# Fitting a nanobody to a strand and its neighboring helices

The surface covered by this nanobody consisted of a short beta strand, parts of the helices beside it and a few loop residues. It belonged to a dinitrogenase iron-molybdenum cofactor biosynthesis protein from Thermoprotei, and it offered a mixture of backbone groups, nonpolar side chains and charges.

Target sequence, possibly one domain of the protein: MKVAIATNRGGLDDEIADRFGRAPTFTIVEIDDTNHEIKRTYVVENPGSIAGSGAGIKAVQKLIEEGVSIAIGPNPGPNALVALESSGIRVYSYVGLKAREALEKVLQELRQA

Starting nanobody: QVQLQESGGGLVQPGGSLRLSCAASGDISSIAYYGWYRQAPGHQRELVAVKDTGGSTEYTESVKGRFTISRDNARKMVYLQMNSLKPEDTAVYYCNAYRVRRRGNLIIYKGYWGQGTQVTVSS

Folding the sequences together gives this model.
Amino acid sequence: MKVAIATNRGGLDDEIADRFGRAPTFTIVEIDDTNHEIKRTYVVENPGSIAGSGAGIKAVQKLIEEGVSIAIGPNPGPNALVALESSGIRVYSYVGLKAREALEKVLQELRQA
Amino acid sequence: QVQLQESGGGLVQPGGSLRLSCAASGDISSIAYYGWYRQAPGHQRELVAVKDTGGSTEYTESVKGRFTISRDNARKMVYLQMNSLKPEDTAVYYCNAYRVRRRGNLIIYKGYWGQGTQVTVSS
Repeated sequence: MKVAIATNRGGLDDEIADRFGRAPTFTIVEIDDTNHEIKRTYVVENPGSIAGSGAGIKAVQKLIEEGVSIAIGPNPGPNALVALESSGIRVYSYVGLKAREALEKVLQELRQA
Repeated sequence: QVQLQESGGGLVQPGGSLRLSCAASGDISSIAYYGWYRQAPGHQRELVAVKDTGGSTEYTESVKGRFTISRDNARKMVYLQMNSLKPEDTAVYYCNAYRVRRRGNLIIYKGYWGQGTQVTVSS
């Protein structure tokens, strides 16, 4: 499965961005569905970051294009939240964490499910 | 819990107007977002408009300039004003709301949906 994390410069040692829809980048983590080991990590630019309007929708469209099933970030704006849900992308919102910390908490939640 | 009930749908000619209403009841103090979705036959449900409790709004591109989402906190109502209606606006329209709750660093959203109201635009 692919997990997207809203980040500034990118990477798992980065902080979660301040805004979901206008985050500068998404850090994409491909994870083994069985043991949750990280298979690869890459960074994409978020087209929502430079949008005049519709930033949340454009951000979610990028995540759909990347084949993302889980999104991690700050509190999403209304467009991002509804677009994520309507696209079948589960969303986890965390404040005050680095990308790696948030990913670990989400993986823990998935193991409890 | 939160209950949502839509009204105001109907048959209208192209170029006409309708105002959809959504009555919200129950534990609505922690609602973070209100929205309208629509679903046409053979299509997936799509976003139309959303409004957060701080007043920020967003619309899907095909309705910008024609549709307006608004809220009346005193009456616990959410509205969708639909102007310059087109046949492609024909759909069941759903009211939606998200409650927010916090657990430490985790923010939990729970979504609620109305039953829908039919809007038909035909010549």

Every structure here, and every verdict on whether a replacement strengthened, weakened or maintained binding, was computed rather than measured. Each variant was made from and compared with the baseline, the best design up to that point. Residues are numbered sequentially along each chain, not by an antibody scheme.

## The CDR2 and CDR3 loops

The starting nanobody could not be placed on the target with confidence, so it had no dependable contacts to compare against.

The first variant, K110R in the binder's CDR3 loop, was predicted to be harmless, though no advance. Arginine kept lysine's positive charge, and the binding position remained uncertain. The baseline stayed as it was.

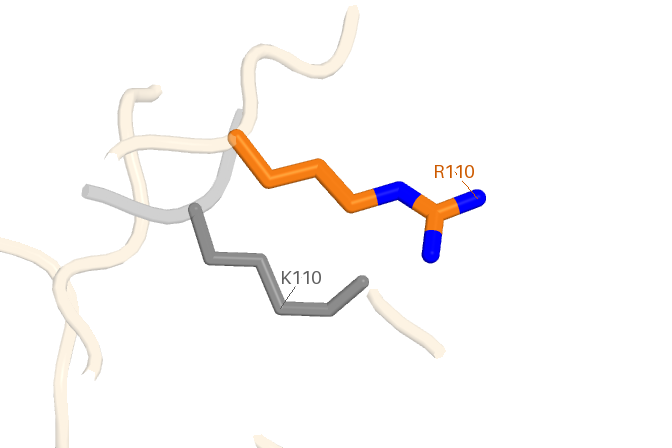
The binder's K110R replacement, with the old side chain gray and the new one orange; target residues are blue in close-ups, but none was near enough to draw here. Throughout, dashed lines are the polar contacts of just the one model drawn; some don't hold up in repeat predictions, and the text doesn't count them.

Y59L, in CDR2, left predicted binding about the same and was not kept. Trading an aromatic ring for a smaller aliphatic side chain did not settle where the nanobody sat.

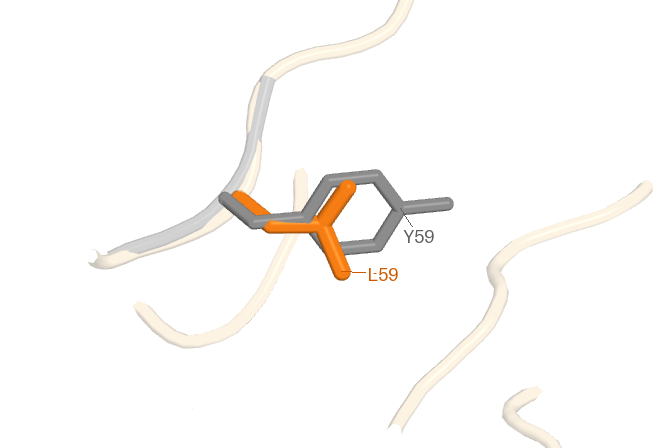
Y59L, with the old binder laid onto the new pose and no target residue close enough to show.

E58I, next door in CDR2, was disfavored by the calculation and dropped. It exchanged a negative charge for a branched hydrocarbon, but the model was too uncertain to say why that mattered.

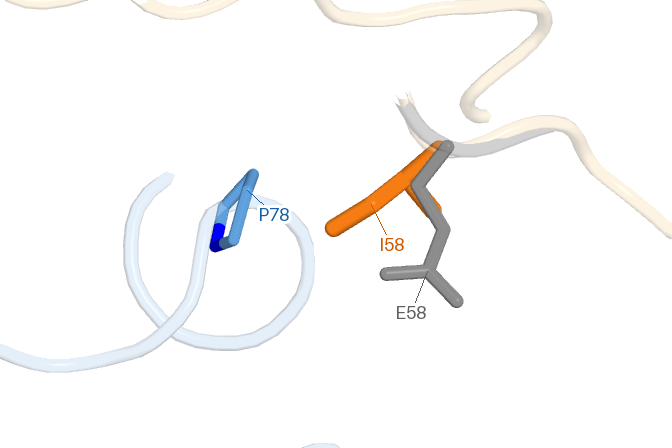
E58I near target P78, with the old binder laid onto the new pose.

In CDR3, I107T was predicted to impair binding, so isoleucine stayed. Threonine is smaller and more polar, though no trustworthy contacts tied either property to the result.

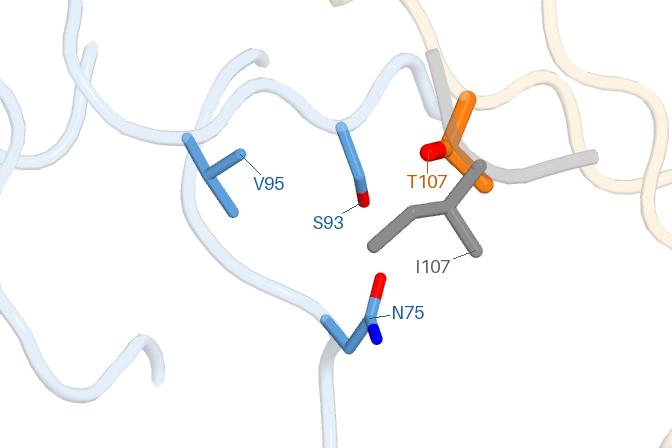
I107T with target N75, S93 and V95.

The CDR2 replacement V50I was predicted to be harmful and was set aside. It added only a methylene group, and the unresolved interface offered no explanation.

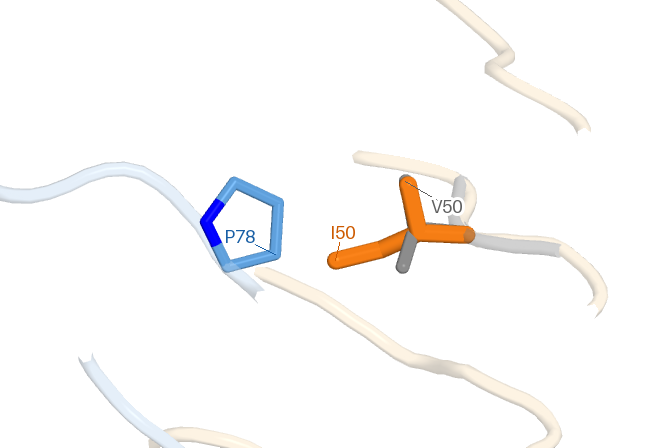
V50I near target P78, with the old binder superimposed on the new pose.

E58Q made little difference to predicted binding and was not adopted. Glutamine removed the charge while keeping much of glutamate's shape and polarity. Placement was still doubtful, but the result suggested that losing the charge did not by itself account for E58I.

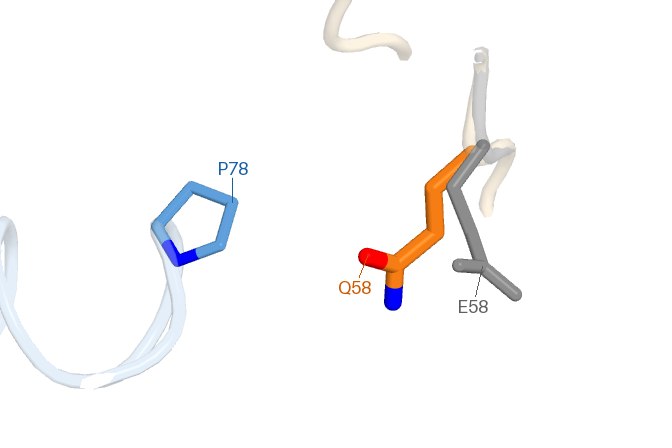
E58Q near target P78, with the old binder superimposed on the new pose.

The calculation was indifferent to N105R in CDR3. A longer, positively charged side chain brought no clear docking arrangement, and the baseline kept its asparagine.

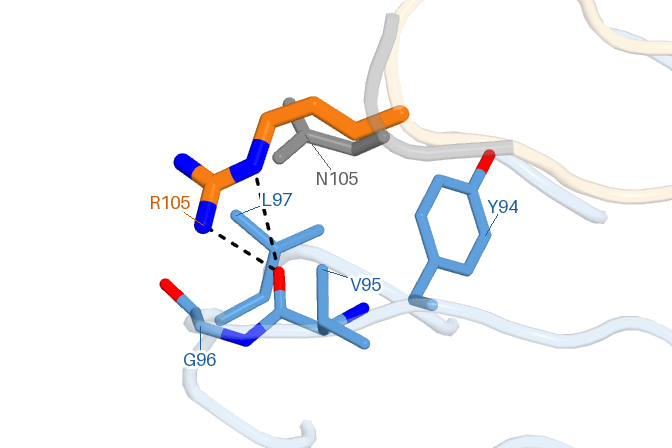
N105R with target Y94, V95, G96 and L97.

L106G, one residue along, was predicted to impair binding and was discarded. Glycine removes a nonpolar side chain and loosens the backbone. Without a reliable complex, those effects could not be separated.

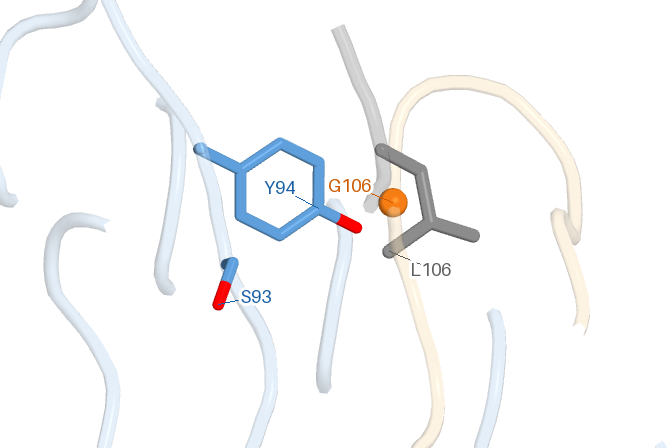
L106G with target S93 and Y94.

Y98D, near the start of CDR3, was disfavored and left behind. A short acid replaced a broad aromatic ring, and again the contacts were too uncertain to interpret.

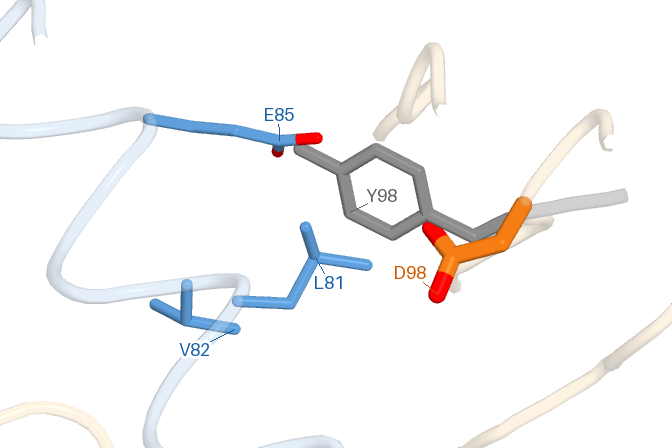
Y98D with target L81, V82 and E85.

Back in CDR2, E58P was predicted to be harmful, leaving the starting sequence as the baseline. The pose remained ambiguous. Since glutamine was tolerated while isoleucine and proline were not, this position may have preferred a flexible, polar residue.

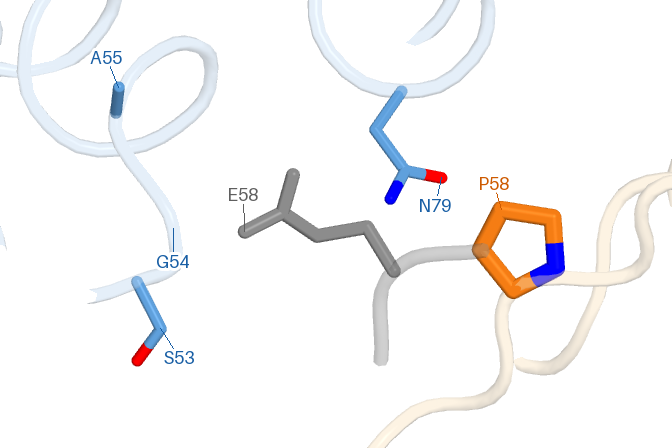
E58P with target S53, G54, A55 and N79.

Y98F was predicted to improve binding greatly, and it became the baseline. Where the tyrosine version had no dependable placement, this variant had a defined one, with binder F98 resting against L81, V82 and E85 on a target helix.

The only difference was the loss of a hydroxyl group. Burying a hydroxyl is costly unless it finds a hydrogen-bond partner, so a plain ring plausibly suited the target's leucine and valine better. The same reasoning would explain the poor showing of aspartate, which is both smaller and charged.

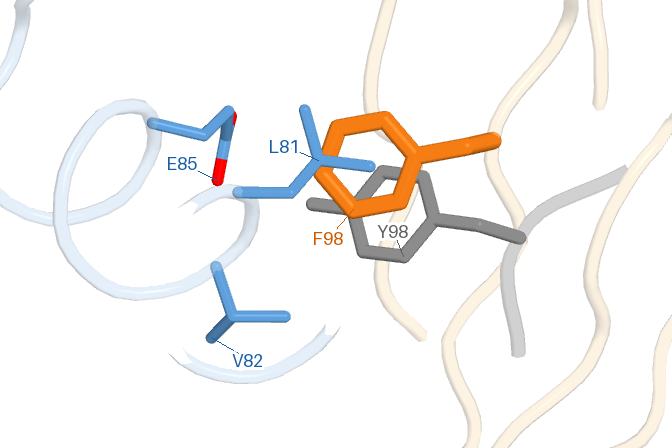
Y98F with target L81, V82 and E85.

## Along the target's beta strand

Y109W, in CDR3, was favored by the calculation and joined Y98F in the baseline. The binder's tyrosine had hydrogen-bonded to target N75 and S93 while lying against P76, L81, V91, Y92 and S93. Tryptophan kept a hydrogen bond to S93 and the backbone pairing with V91, and it nestled against N75, P76, L81, V91 and Y92.

The hydrogen bond to N75 disappeared. So did a hydrogen bond from binder N105 to the backbone of target V95, and the contact of binder I107 with V95. The larger ring may have filled this partly nonpolar site well enough to outweigh those losses, although the contacts alone did not establish that.

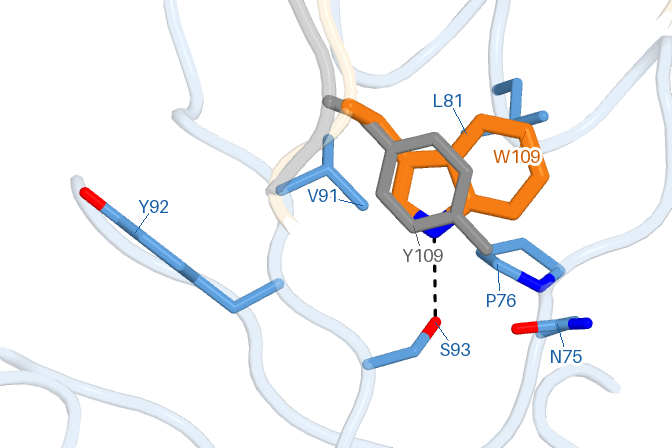
Y109W with target N75, P76, L81, V91, Y92 and S93.

The adjacent replacement I108R was predicted to impair binding severely and was rejected. Isoleucine had lain against target Y92 and E109. Arginine still touched Y92, but it lost E109 and brought its positive charge close to target R90. Elsewhere, binder N105 lost its backbone bond and packing with target V95, and binder W109 lost contact with Y92, while binder L106 gained contact with target Y94.

Repulsion from R90 probably helped unsettle the loop. A nearby glutamate can make arginine look attractive, but every charge within reach of that long side chain matters.

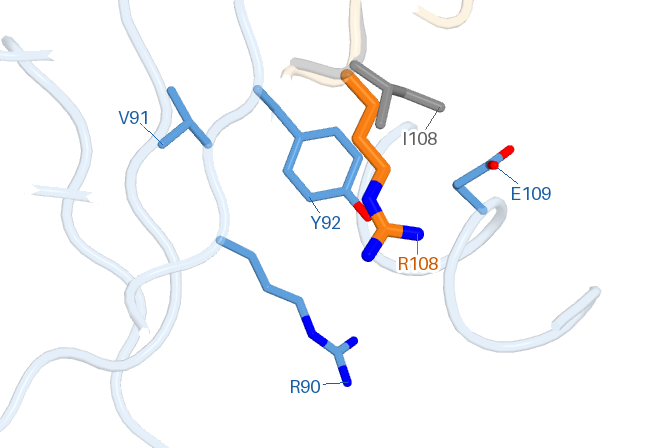
I108R with target R90, V91, Y92 and E109.

## The helices beside the strand

F98G was strongly disfavored, and the baseline retained phenylalanine. The ring had covered target L81, V82 and E85, whereas glycine made no lasting contact. Farther away, binder R103 lost its hydrogen bond to target Q112, and binder N105 lost its backbone bond and packing with V95.

New hydrogen bonds formed from binder E58 to target N79 and from the backbone of binder G111 to target E85. They apparently could not compensate for the uncovered nonpolar patch and the contacts lost along CDR3.

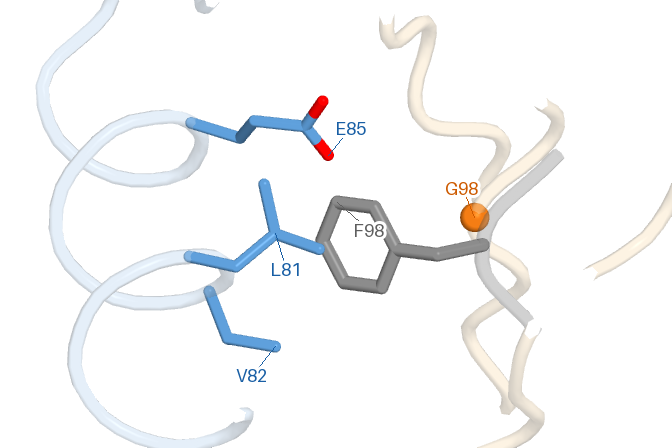
F98G with target L81, V82 and E85.

L106I was predicted to be very harmful and was not carried forward. The binder's leucine had fitted between Y92 on the target strand and K105, V106 and E109 on a target helix. Isoleucine touched Y92 and Y94 and no longer reached that helix. Binder N105 again lost its hold on V95, and W109 its contact with Y92, although binder E58 gained a hydrogen bond to target N79.

Leucine and isoleucine have the same atoms, but isoleucine branches closer to the backbone. Bridging strand and helix seemed to depend on leucine's shape, an inference also consistent with the earlier result for glycine.

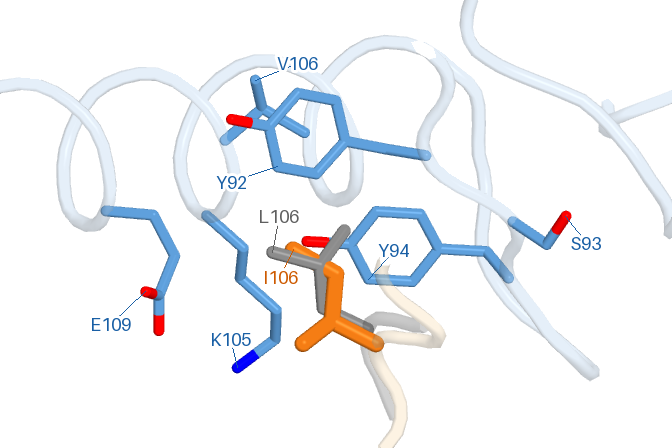
L106I with target Y92, S93, Y94, K105, V106 and E109.

## The loop beyond the strand

N105H was predicted to be neutral, and the baseline did not change. Like asparagine, histidine lay against target Y94 and V95 and formed a backbone hydrogen bond with V95. Binder R103 lost its packing against target E109 at no evident cost.

A bond between backbones does not require a particular side chain, which may explain the tolerance. Arginine had also been tolerated here, though in a design whose pose was uncertain.

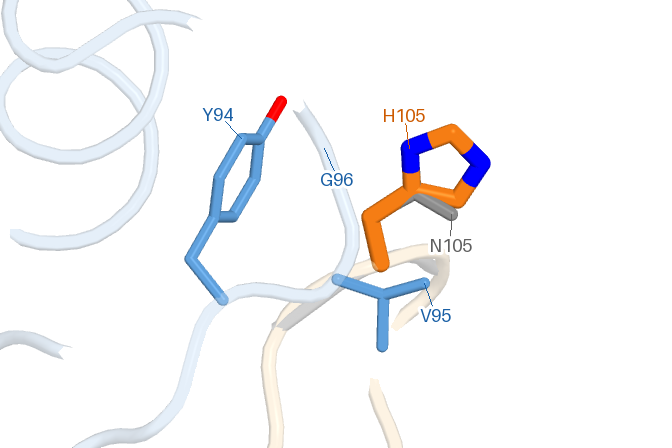
N105H with target Y94, V95 and G96.

## The target helix from P78 to E85

F98D was predicted to impair binding sharply and was discarded. With the ring that had met target L81, V82 and E85 gone, the nanobody could no longer be placed reliably. In the baseline arrangement, aspartate would have put a negative charge against nonpolar residues and near the like charge of E85, a likely reason for the decline.

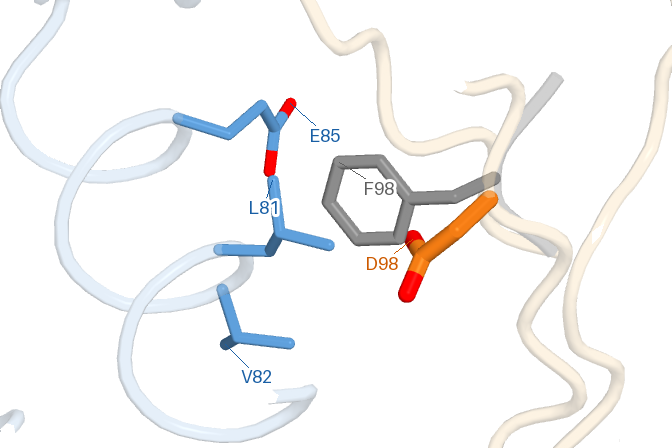
F98D with target L81, V82 and E85, the variant laid onto the earlier design's pose.

In CDR1, Y33W was neither favored nor disfavored, so tyrosine stayed. It had touched target P78 and L81, while tryptophan touched only P78, and binder R103 lost its hydrogen bond to target Q112. Either ring seemed adequate beside the proline, and the extra bulk brought no predicted benefit.

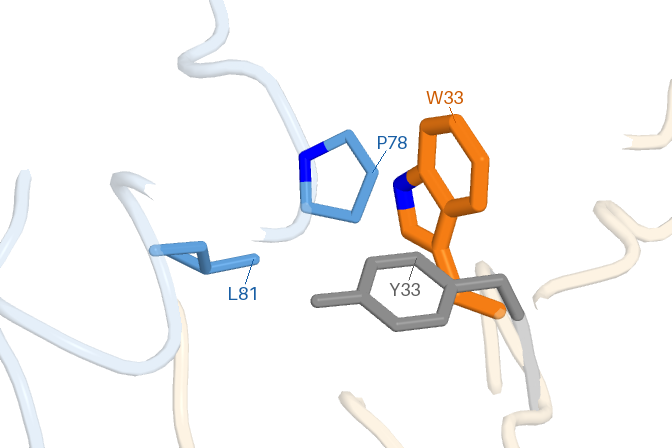
Y33W with target P78 and L81.

## What this target wants from a binder

The best design carried Y98F and Y109W. The calculation favored it by a wide margin over the starting nanobody, although confidence in its predicted interface was only moderate.

Final nanobody: QVQLQESGGGLVQPGGSLRLSCAASGDISSIAYYGWYRQAPGHQRELVAVKDTGGSTEYTESVKGRFTISRDNARKMVYLQMNSLKPEDTAVYYCNAFRVRRRGNLIIWKGYWGQGTQVTVSS

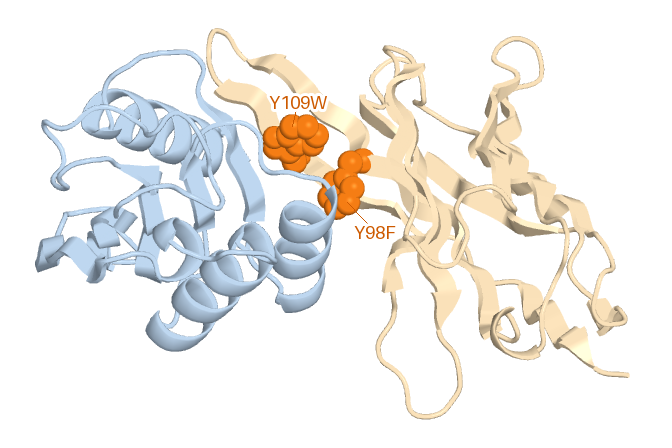
The whole final complex, with the target pale blue, the binder pale orange and the Y98F and Y109W side chains as orange spheres.

In this model, CDR3 carried most of the interface. The backbones of binder N105, I107 and W109 paired with target V95, S93 and V91, respectively. Binder R101 and R103 formed salt bridges with target E109, while framework residues Y37 and W113 touched target V82 and hydrogen-bonded to N79 and E85, respectively. Those arginines and framework residues were never replaced, so their importance went untested.

The predictions favored well-fitted, largely nonpolar side chains around the paired backbone. On the binder, that meant phenylalanine at 98 over target L81 and V82, tryptophan at 109 between the strand and target P76 and L81, leucine at 106 bridging strand and helix, and isoleucine at 108 against target Y92. Binder position 105 tolerated other polar side chains, and position 33 accepted either tyrosine or tryptophan.

With less structural support, the predictions also favored keeping binder V50, I107 and a flexible polar residue at 58. They argued most clearly against a ring hydroxyl, an acid or a missing side chain at 98, against removing or rebranching the leucine at 106, and against an arginine at 108 within reach of target R90.